How can one small protein match a surface where charged side chains, oily groups and exposed backbone lie side by side? Covering the oily groups releases water, but any polar group buried along with them needs a new partner. That is the problem posed by this site, a patch of helices and loops on a heavy metal-responsive transcriptional regulator from Thermaceae.

Target sequence: MLRIGELARVAGVSADTLRFYERRGLLAPAARSEGGYRLYDEAALTRLAFIQRAKALGFTLAEIAGVLGVMEGGQPPCAHVRALLEGKLADLERQMELLAEMRRDLSERLAWARAHPDPACDGRDSCVYLEPLP

The starting design is a 64-residue minibinder that lays two helices against the site: LERKKRAKRLLGEGLVKIGDAMEANEADGSPEALAIADMLEDIAMQFDNAIDQLYNEIREEEAQ

Predicted structure:
Amino acid sequence: MLRIGELARVAGVSADTLRFYERRGLLAPAARSEGGYRLYDEAALTRLAFIQRAKALGFTLAEIAGVLGVMEGGQPPCAHVRALLEGKLADLERQMELLAEMRRDLSERLAWARAHPDPACDGRDSCVYLEPLP
Amino acid sequence: LERKKRAKRLLGEGLVKIGDAMEANEADGSPEALAIADMLEDIAMQFDNAIDQLYNEIREEEAQ
């Protein structure tokens, strides 16, 4: 059984973060000591590892809580996780398209700016490099 | 080192306040309030990441 500080050290996650996860229902102590301190077991380490892996894949805390709820209900989470992964990939692909458009727009603007050094800019209200391209 | 400890402490306090605001909006339950709670969750994740980075940097410096 580990106190919150030892759990934090082993998991590489701050005690503030652990308290926040508890507040959000993602983590719970296994027991309390005679002095009232939170005590955690190996299930907490396994859960934290899962949370950290899901965060690295870009899952929100709400999505992680949903998967944990399926697992706590004794259900294998495979179909639920697959659906989440499919949605995350679709969102990522949408974001990549938006970033690609932004990259193209910035490239065109930079090319224009390089071709028009020393602009007639008053410097008070606008910059010609930020105006719509002719 | 002491700058990092102070920053981590302040961000931890901020995370508590963010949690308070999230719970208030979740208790309201209106679509507008739930949208705010969702935005606050994104902010909490960023605080969490910054806190963890500071925590690990402090541990490394104290281990030297």
């Amino acid at each position: 059984m580990l106190r919150i500080g030892e759990l934090a050290r082993v998991a590489g996650v701050s005690a503030d973060t652990l308290r926040f996860y508890e507040r959000r229902g993602l983590l719970a102590p296994a027991a309390r000591s005679e002095g009232g301190y939170r005590l955690y077991d190996e299930a907490a380490l396994t859960r934290l590892a899962f949370i950290q892996r899901a965060k690295a894949l870009g899952f929100t805390l709400a999505e992680i809580a949903g998967v944990l709820g399926v697992m706590e209900g004794g259900q294998p989470p495979c179909a639920h996780v697959r659906a989440l992964l499919e949605g995350k990939l679709a969102d990522l692909e949408r974001q990549m398209e938006l970033l690609a458009e932004m990259r193209r727009d910035l490239s065109e603007r930079l090319a224009w700016a390089r071709a028009h050094p020393d602009p007639a800019c008053d410097g008070r209200d606008s910059c010609v490099y930020l105006e719509p391209l002719p | 080192l002491e700058r990092k400890k102070r920053a981590k402490r302040l961000l931890g306090e901020g995370l508590v306040k963010i949690g308070d605001a999230m719970e208030a909006n979740e208790a309201d339950g209106s679509p507008e309030a739930l949208a705010i709670a969702d935005m606050l969750e994104d902010i909490a994740m960023q605080f969490d990441n910054a806190i963890d980075q500071l925590y690990n940097e402090i541990r490394e410096e104290e281990a030297q």

All structures and binding outcomes here are computed predictions, not measurements. Every replacement is made in the binder, and each mutant is compared with the template, meaning the best design so far.

Binder Glu23, on helix 1, forms a salt bridge with target Arg23, while binder Glu41, on helix 2, hydrogen-bonds to the backbone of target Leu61 and Ala62. Does the Glu23Asp+Glu41Lys mutant retain less affinity than the template?

Prediction: Yes, it retains less. No reliable bound arrangement emerges. Shortening one acid or reversing the charge of the other could each be responsible.

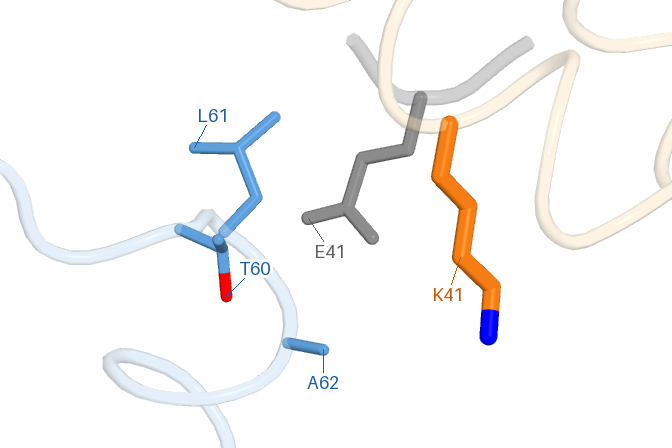
Glu41Lys beside target Thr60, Leu61 and Ala62, with the old side chain gray, the new one orange and target residues blue. Only one of the repeated predictions is pictured each time, with dashes for its possible hydrogen bonds; the text counts only contacts that most of the models share.

Binder Gly19, on helix 1, only grazes target Phe20 and Arg23. Is binding impaired by Gly19Glu?

Prediction: Yes, severely. The binder has no well-defined placement, probably because glutamate needs more room than this close approach allows.

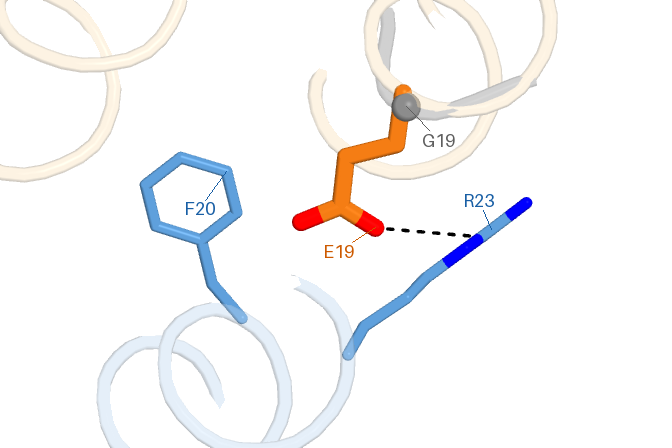
Gly19Glu near target Phe20 and Arg23.

Further along helix 1, Glu26 pairs with target Arg24. Would Glu26Asp help or hurt the interaction?

Prediction: Hurt, badly. The complex becomes uncertain even though the charge is kept, suggesting that the salt bridge needs glutamate's extra reach.

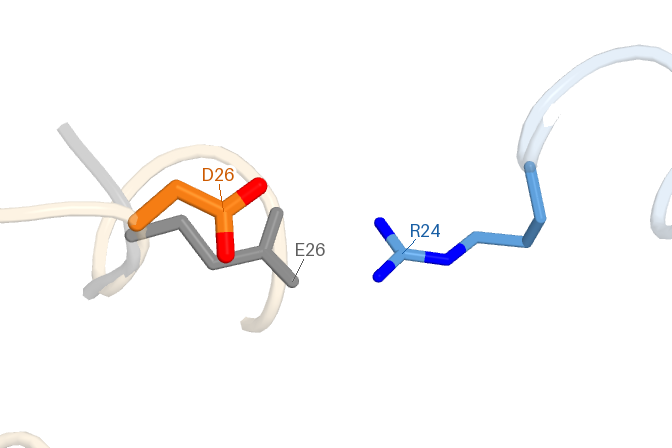
Glu26Asp beside target Arg24.

On binder helix 2, Asp42 has no lasting contact, while Tyr55 rests against target Ala8, Gly12, Val13 and Ser14 and hydrogen-bonds to the backbone of target Arg9. Does Asp42Lys+Tyr55Phe retain less affinity than the template?

Prediction: No, it holds more, and becomes the template. Phe55 keeps the packing without the hydrogen bond, and binder Met22 now meets target Arg24. The hydroxyl seems dispensable, although neither replacement can be credited alone.

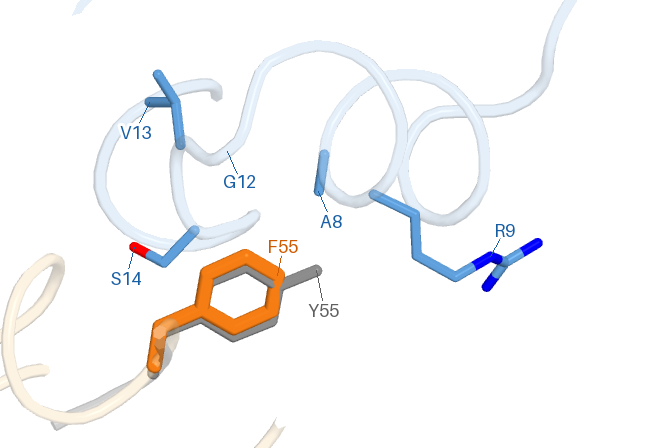
Tyr55Phe among target Ala8, Arg9, Gly12, Val13 and Ser14.

Binder Glu41 touches target Leu61 and bonds to the backbone there and at Ala62. Is binding impaired by Glu41Asp?

Prediction: Not at all; it is enhanced, and Asp41 is carried forward. It keeps both bonds and adds contact with target Thr60, as does binder Lys42. Binder Met45 and Asn56 also gain packing. The shorter acid may draw the surfaces closer.

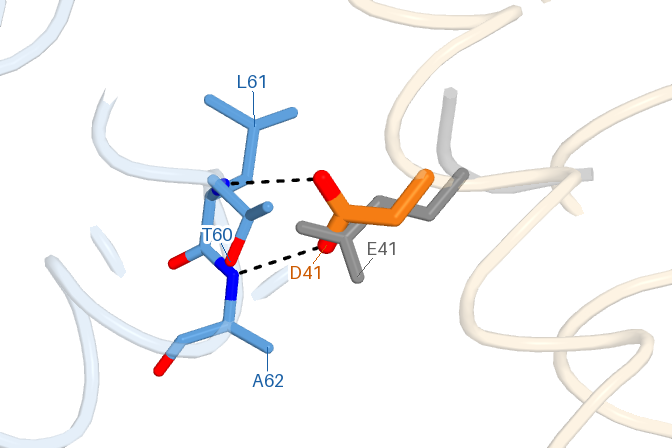
Glu41Asp beside target Thr60, Leu61 and Ala62.

One turn along helix 2, Met45 lies across target Lys55, Phe59, Thr60 and Leu61. Would Met45Ile help or hurt?

Prediction: Help, so Ile45 joins the template. It touches only target Thr60 and Leu61, so the contacts alone do not explain the gain. Perhaps a stiffer side chain loses less freedom on binding.

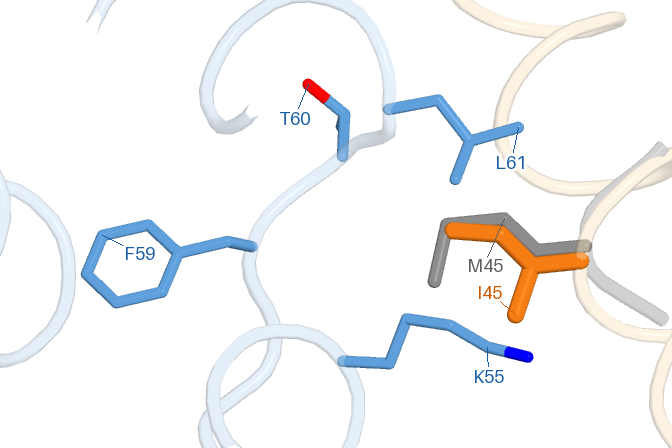
Met45Ile with target Lys55, Phe59, Thr60 and Leu61.

Binder Val16, on helix 1, hydrogen-bonds through its backbone to target Arg23. Does Val16Thr retain less affinity than the template?

Prediction: No, it retains about the same. The bond persists, as expected of one that does not use the side chain. Val16 stays.

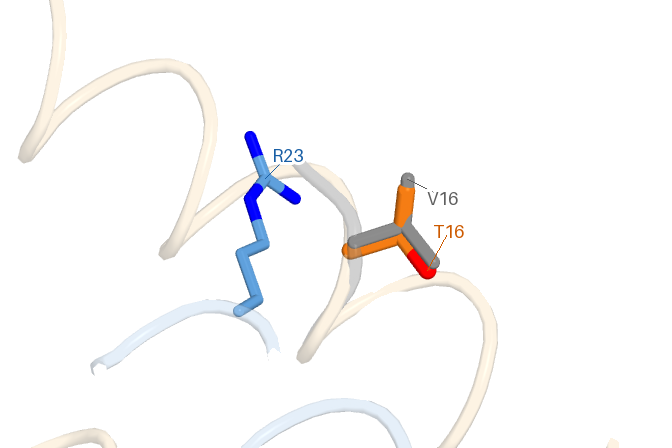
Val16Thr near target Arg23.

Binder Phe55 covers target Ala8, Arg9, Gly12, Val13 and Ser14, where a helix runs into a loop. Is binding impaired by Phe55Leu?

Prediction: Yes, greatly. Leucine reaches only target Val13, and the salt bridge from binder Lys8 to target Asp16 disappears. A broad, flat ring apparently covers this patch in a way that a smaller hydrophobic group cannot.

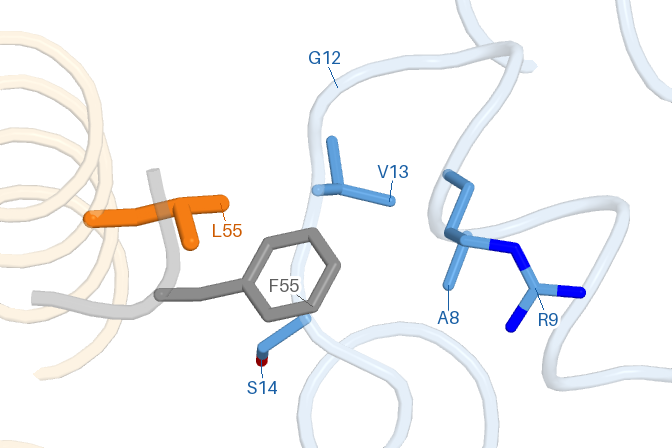
Phe55Leu among target Ala8, Arg9, Gly12, Val13 and Ser14.

Binder Asp38, on helix 2, just brushes target Thr60. Would Asp38Asn help or hurt?

Prediction: Neither, really. Asparagine makes the same glancing contact, so this charge seems to matter little. The template keeps Asp38.

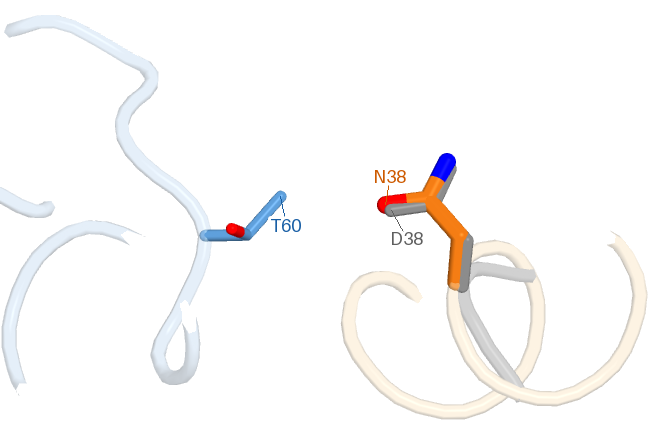
Asp38Asn near target Thr60.

Binder Asp52, on helix 2, touches target Val13 and hydrogen-bonds to target Thr17 and to both the side chain and backbone of target Ser14. Does Asp52Met retain less affinity than the template?

Prediction: Yes, it retains less. Methionine merely skims target Gly12 and Gln52, while binder Lys8 loses its salt bridge and binder Asn56 its hydrogen bond. The likely cost is the polar network that the carboxylate holds together.

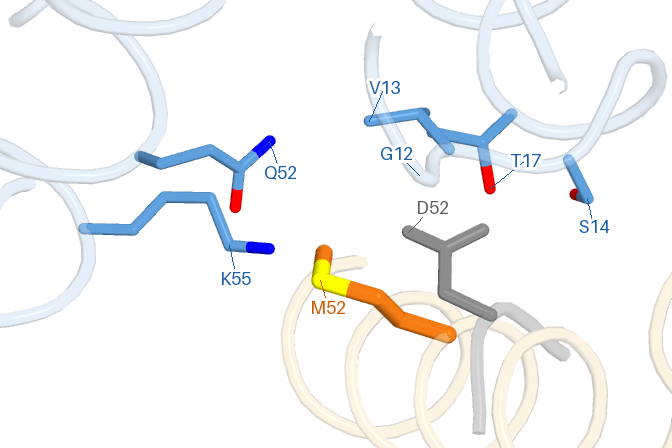
Asp52Met with target Gly12, Val13, Ser14, Thr17 and Gln52.

Binder Ile45 sits against target Thr60 and Leu61, and binder Phe55 covers the patch around target Val13. Is binding impaired by Ile45Thr+Phe55Val?

Prediction: Yes, heavily. Thr45 trades packing against target Leu61 for a bond to its backbone, which binder Asp41 loses. Val55 no longer reaches target Ala8 or Arg9. Reduced hydrophobic coverage at either position could contribute.

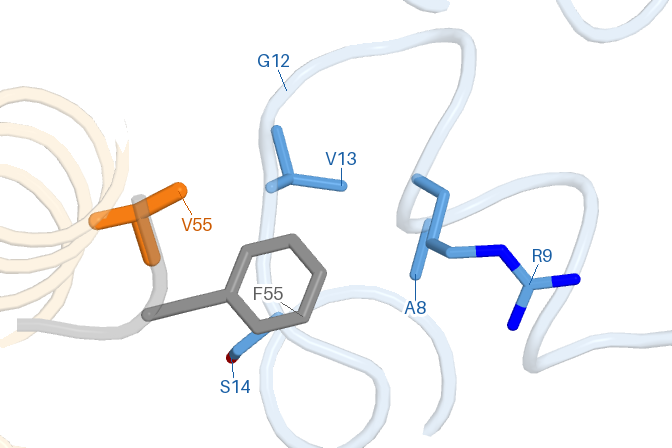
Phe55Val among target Ala8, Arg9, Gly12, Val13 and Ser14.

Binder Leu15, on helix 1, leans on target Phe20. Would Leu15Gln help or hurt?

Prediction: Hurt. Glutamine still touches the ring, but its polar amide is probably a poorer partner and costs more to remove from water.

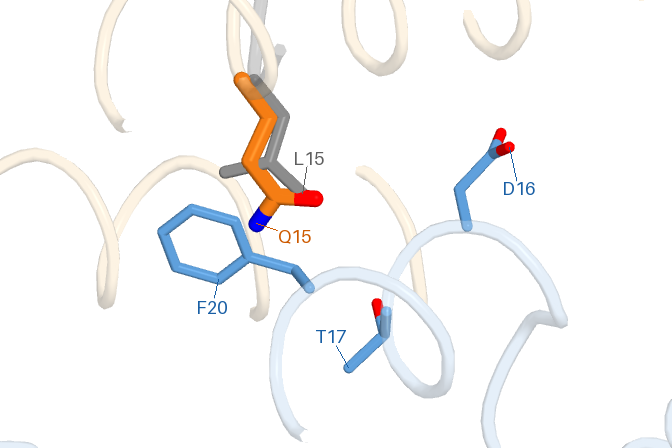
Leu15Gln with target Asp16, Thr17 and Phe20.

Binder Ile45 offers a nonpolar surface to target Thr60 and Leu61. Does Ile45Arg retain less affinity than the template?

Prediction: Yes, far less. Arginine instead touches target Gly58 and bonds to the backbone there and at Phe59. These bonds apparently cannot repay the lost hydrophobic packing.

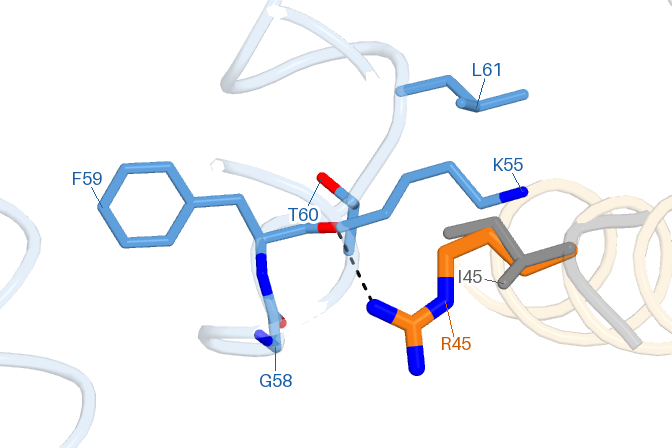
Ile45Arg with target Lys55, Gly58, Phe59, Thr60 and Leu61.

Binder Ile51, on helix 2, lies just within reach of target Ser14, Asp16 and Thr17. Is binding impaired by Ile51Ser?

Prediction: No, it is roughly preserved, and Ile51 stays. Serine gains a hydrogen bond to target Ser14, but this may simply replace one to water.

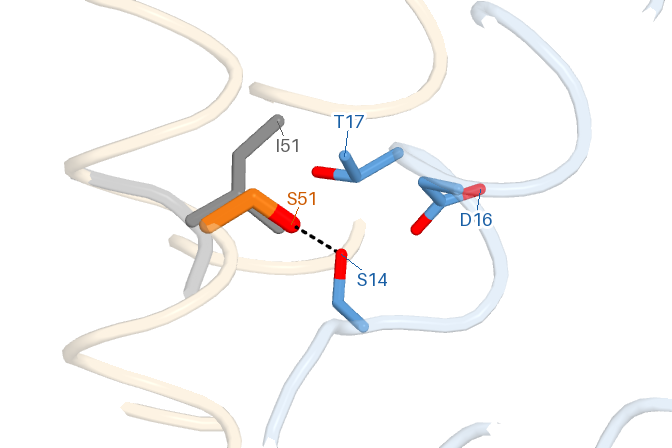
Ile51Ser near target Ser14, Asp16 and Thr17.

Binder Gly12, on helix 1, scarcely meets target Asp16, while binder Phe55 spreads from target Ala8 and Arg9 onto the adjoining loop. Would Gly12Tyr+Phe55Tyr help or hurt?

Prediction: Hurt. Tyr12 gains packing against target Asp16, but Tyr55 loses target Arg9, and binder Asn56 no longer presses against target Gly12. Added bulk at either position may disturb the fit.

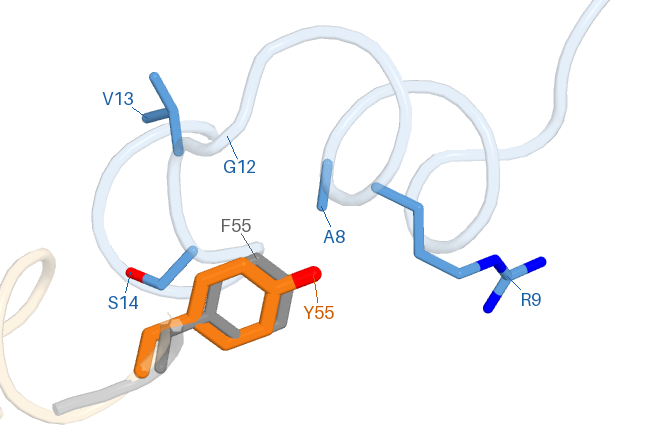
Phe55Tyr among target Ala8, Arg9, Gly12, Val13 and Ser14.

Binder Asp41 bonds to the backbone of target Leu61 and Ala62, at the start of a target helix. Does Asp41Pro retain less affinity than the template?

Prediction: Yes, much less, with no dependable binding geometry. Proline's side chain cannot accept those hydrogen bonds, and it may also distort binder helix 2.

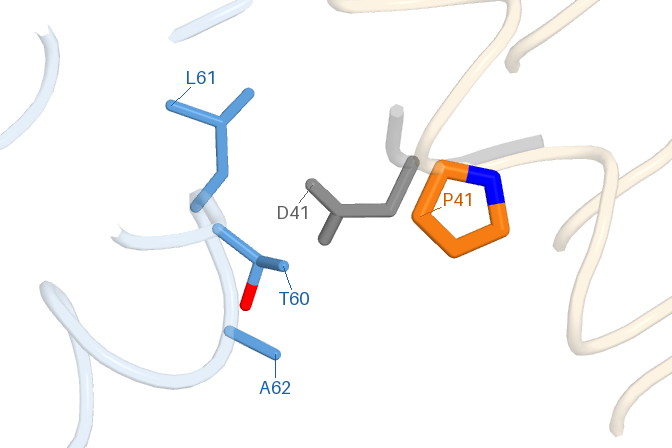
Asp41Pro beside target Thr60, Leu61 and Ala62.

Binder Asn56, on helix 2, nestles against target Gly12 and hydrogen-bonds to its backbone. Is binding impaired by Asn56Thr?

Prediction: Yes, sharply. Threonine makes no lasting contact with the target, presumably because its hydroxyl cannot reach as far as asparagine's amide.

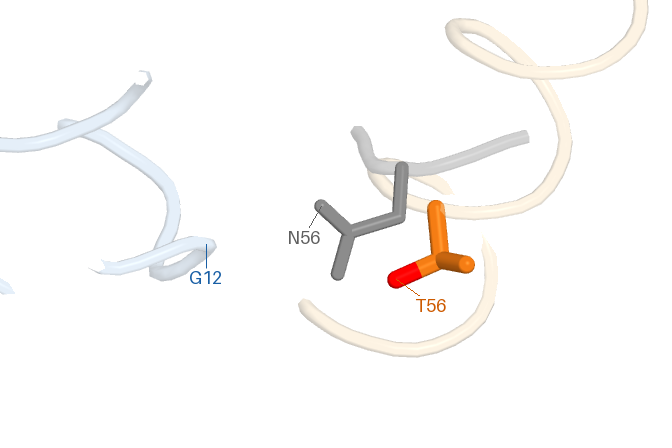
Asn56Thr near target Gly12.

Besides bonding to the target backbone, binder Asp41 fits against target Thr60 and Leu61. Would Asp41Val help or hurt?

Prediction: Hurt, by a wide margin. The binder cannot be placed with confidence. Valine is close to aspartate in size and lacks proline's backbone constraint, which points to the missing carboxylate as the cause.

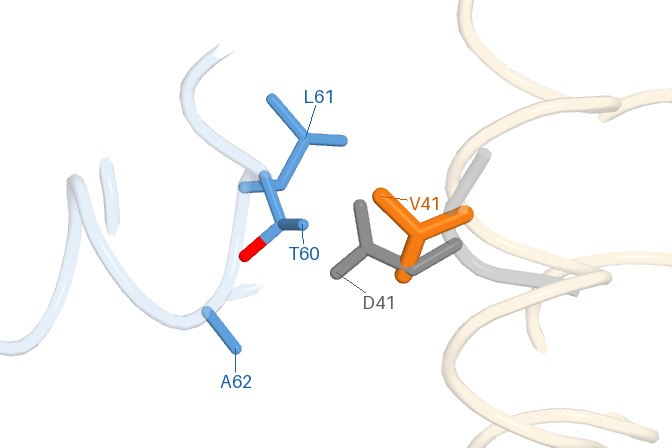
Asp41Val beside target Thr60, Leu61 and Ala62.

In the starting design, Asp48 on helix 2 bonds to target Thr17, Tyr21 and Lys55, but in the template it only rests against Thr17. Does Asp48Ile retain less affinity than the template?

Prediction: No, it holds more, and Ile48 is kept. It contacts both target Thr17 and Phe20, probably exchanging a poorly satisfied charge for useful hydrophobic surface.

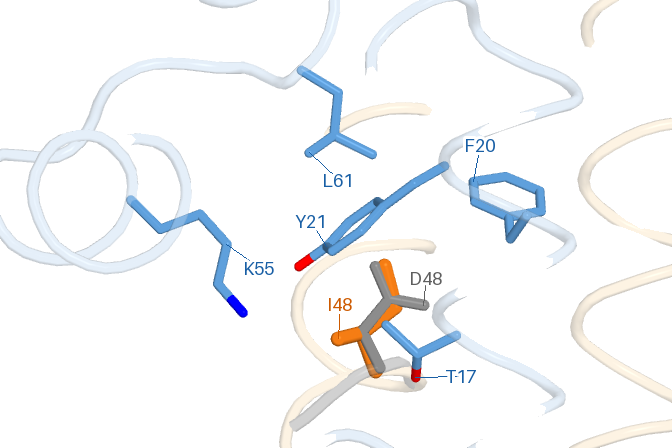
Asp48Ile with target Thr17, Phe20, Tyr21, Lys55 and Leu61.

The best design overall carries Glu41Asp+Asp42Lys+Met45Ile+Asp48Ile+Tyr55Phe. It is predicted to bind far better than the start, with a confidently modelled interface.

Final sequence: LERKKRAKRLLGEGLVKIGDAMEANEADGSPEALAIADMLDKIAIQFINAIDQLFNEIREEEAQ

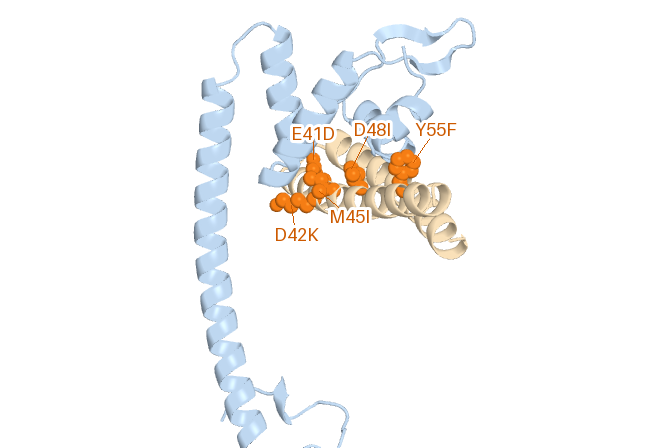
The final complex, with the target pale blue, the binder pale orange and side chains that differ from the start as orange spheres.

Against this target, the predictions favor a hydrophobic centre flanked by well-placed polar groups. Binder Leu15, Ala44 and Ile48 gather around target Phe20, binder Ile45 covers target Thr60 and Leu61, and an aromatic ring at binder position 55 spans the patch around target Val13.

Around that centre, they favor short polar side chains that reach the target's backbone: Asp41 for target Leu61 and Ala62, Asp52 for target Ser14, and Asn56 for target Gly12. On helix 1, binder Asp20 and Glu23 pair with target Arg23, a full-length Glu26 with target Arg24, and Lys8 with target Asp16. Binder positions 16, 38 and 51 tolerate the replacements tried.

The predictions argue against crowding binder Gly19, shortening Glu26 or Asn56, removing the acid at 41 or 52, putting glutamine at 15 or arginine at 45, and trading the ring at 55 for a smaller aliphatic side chain.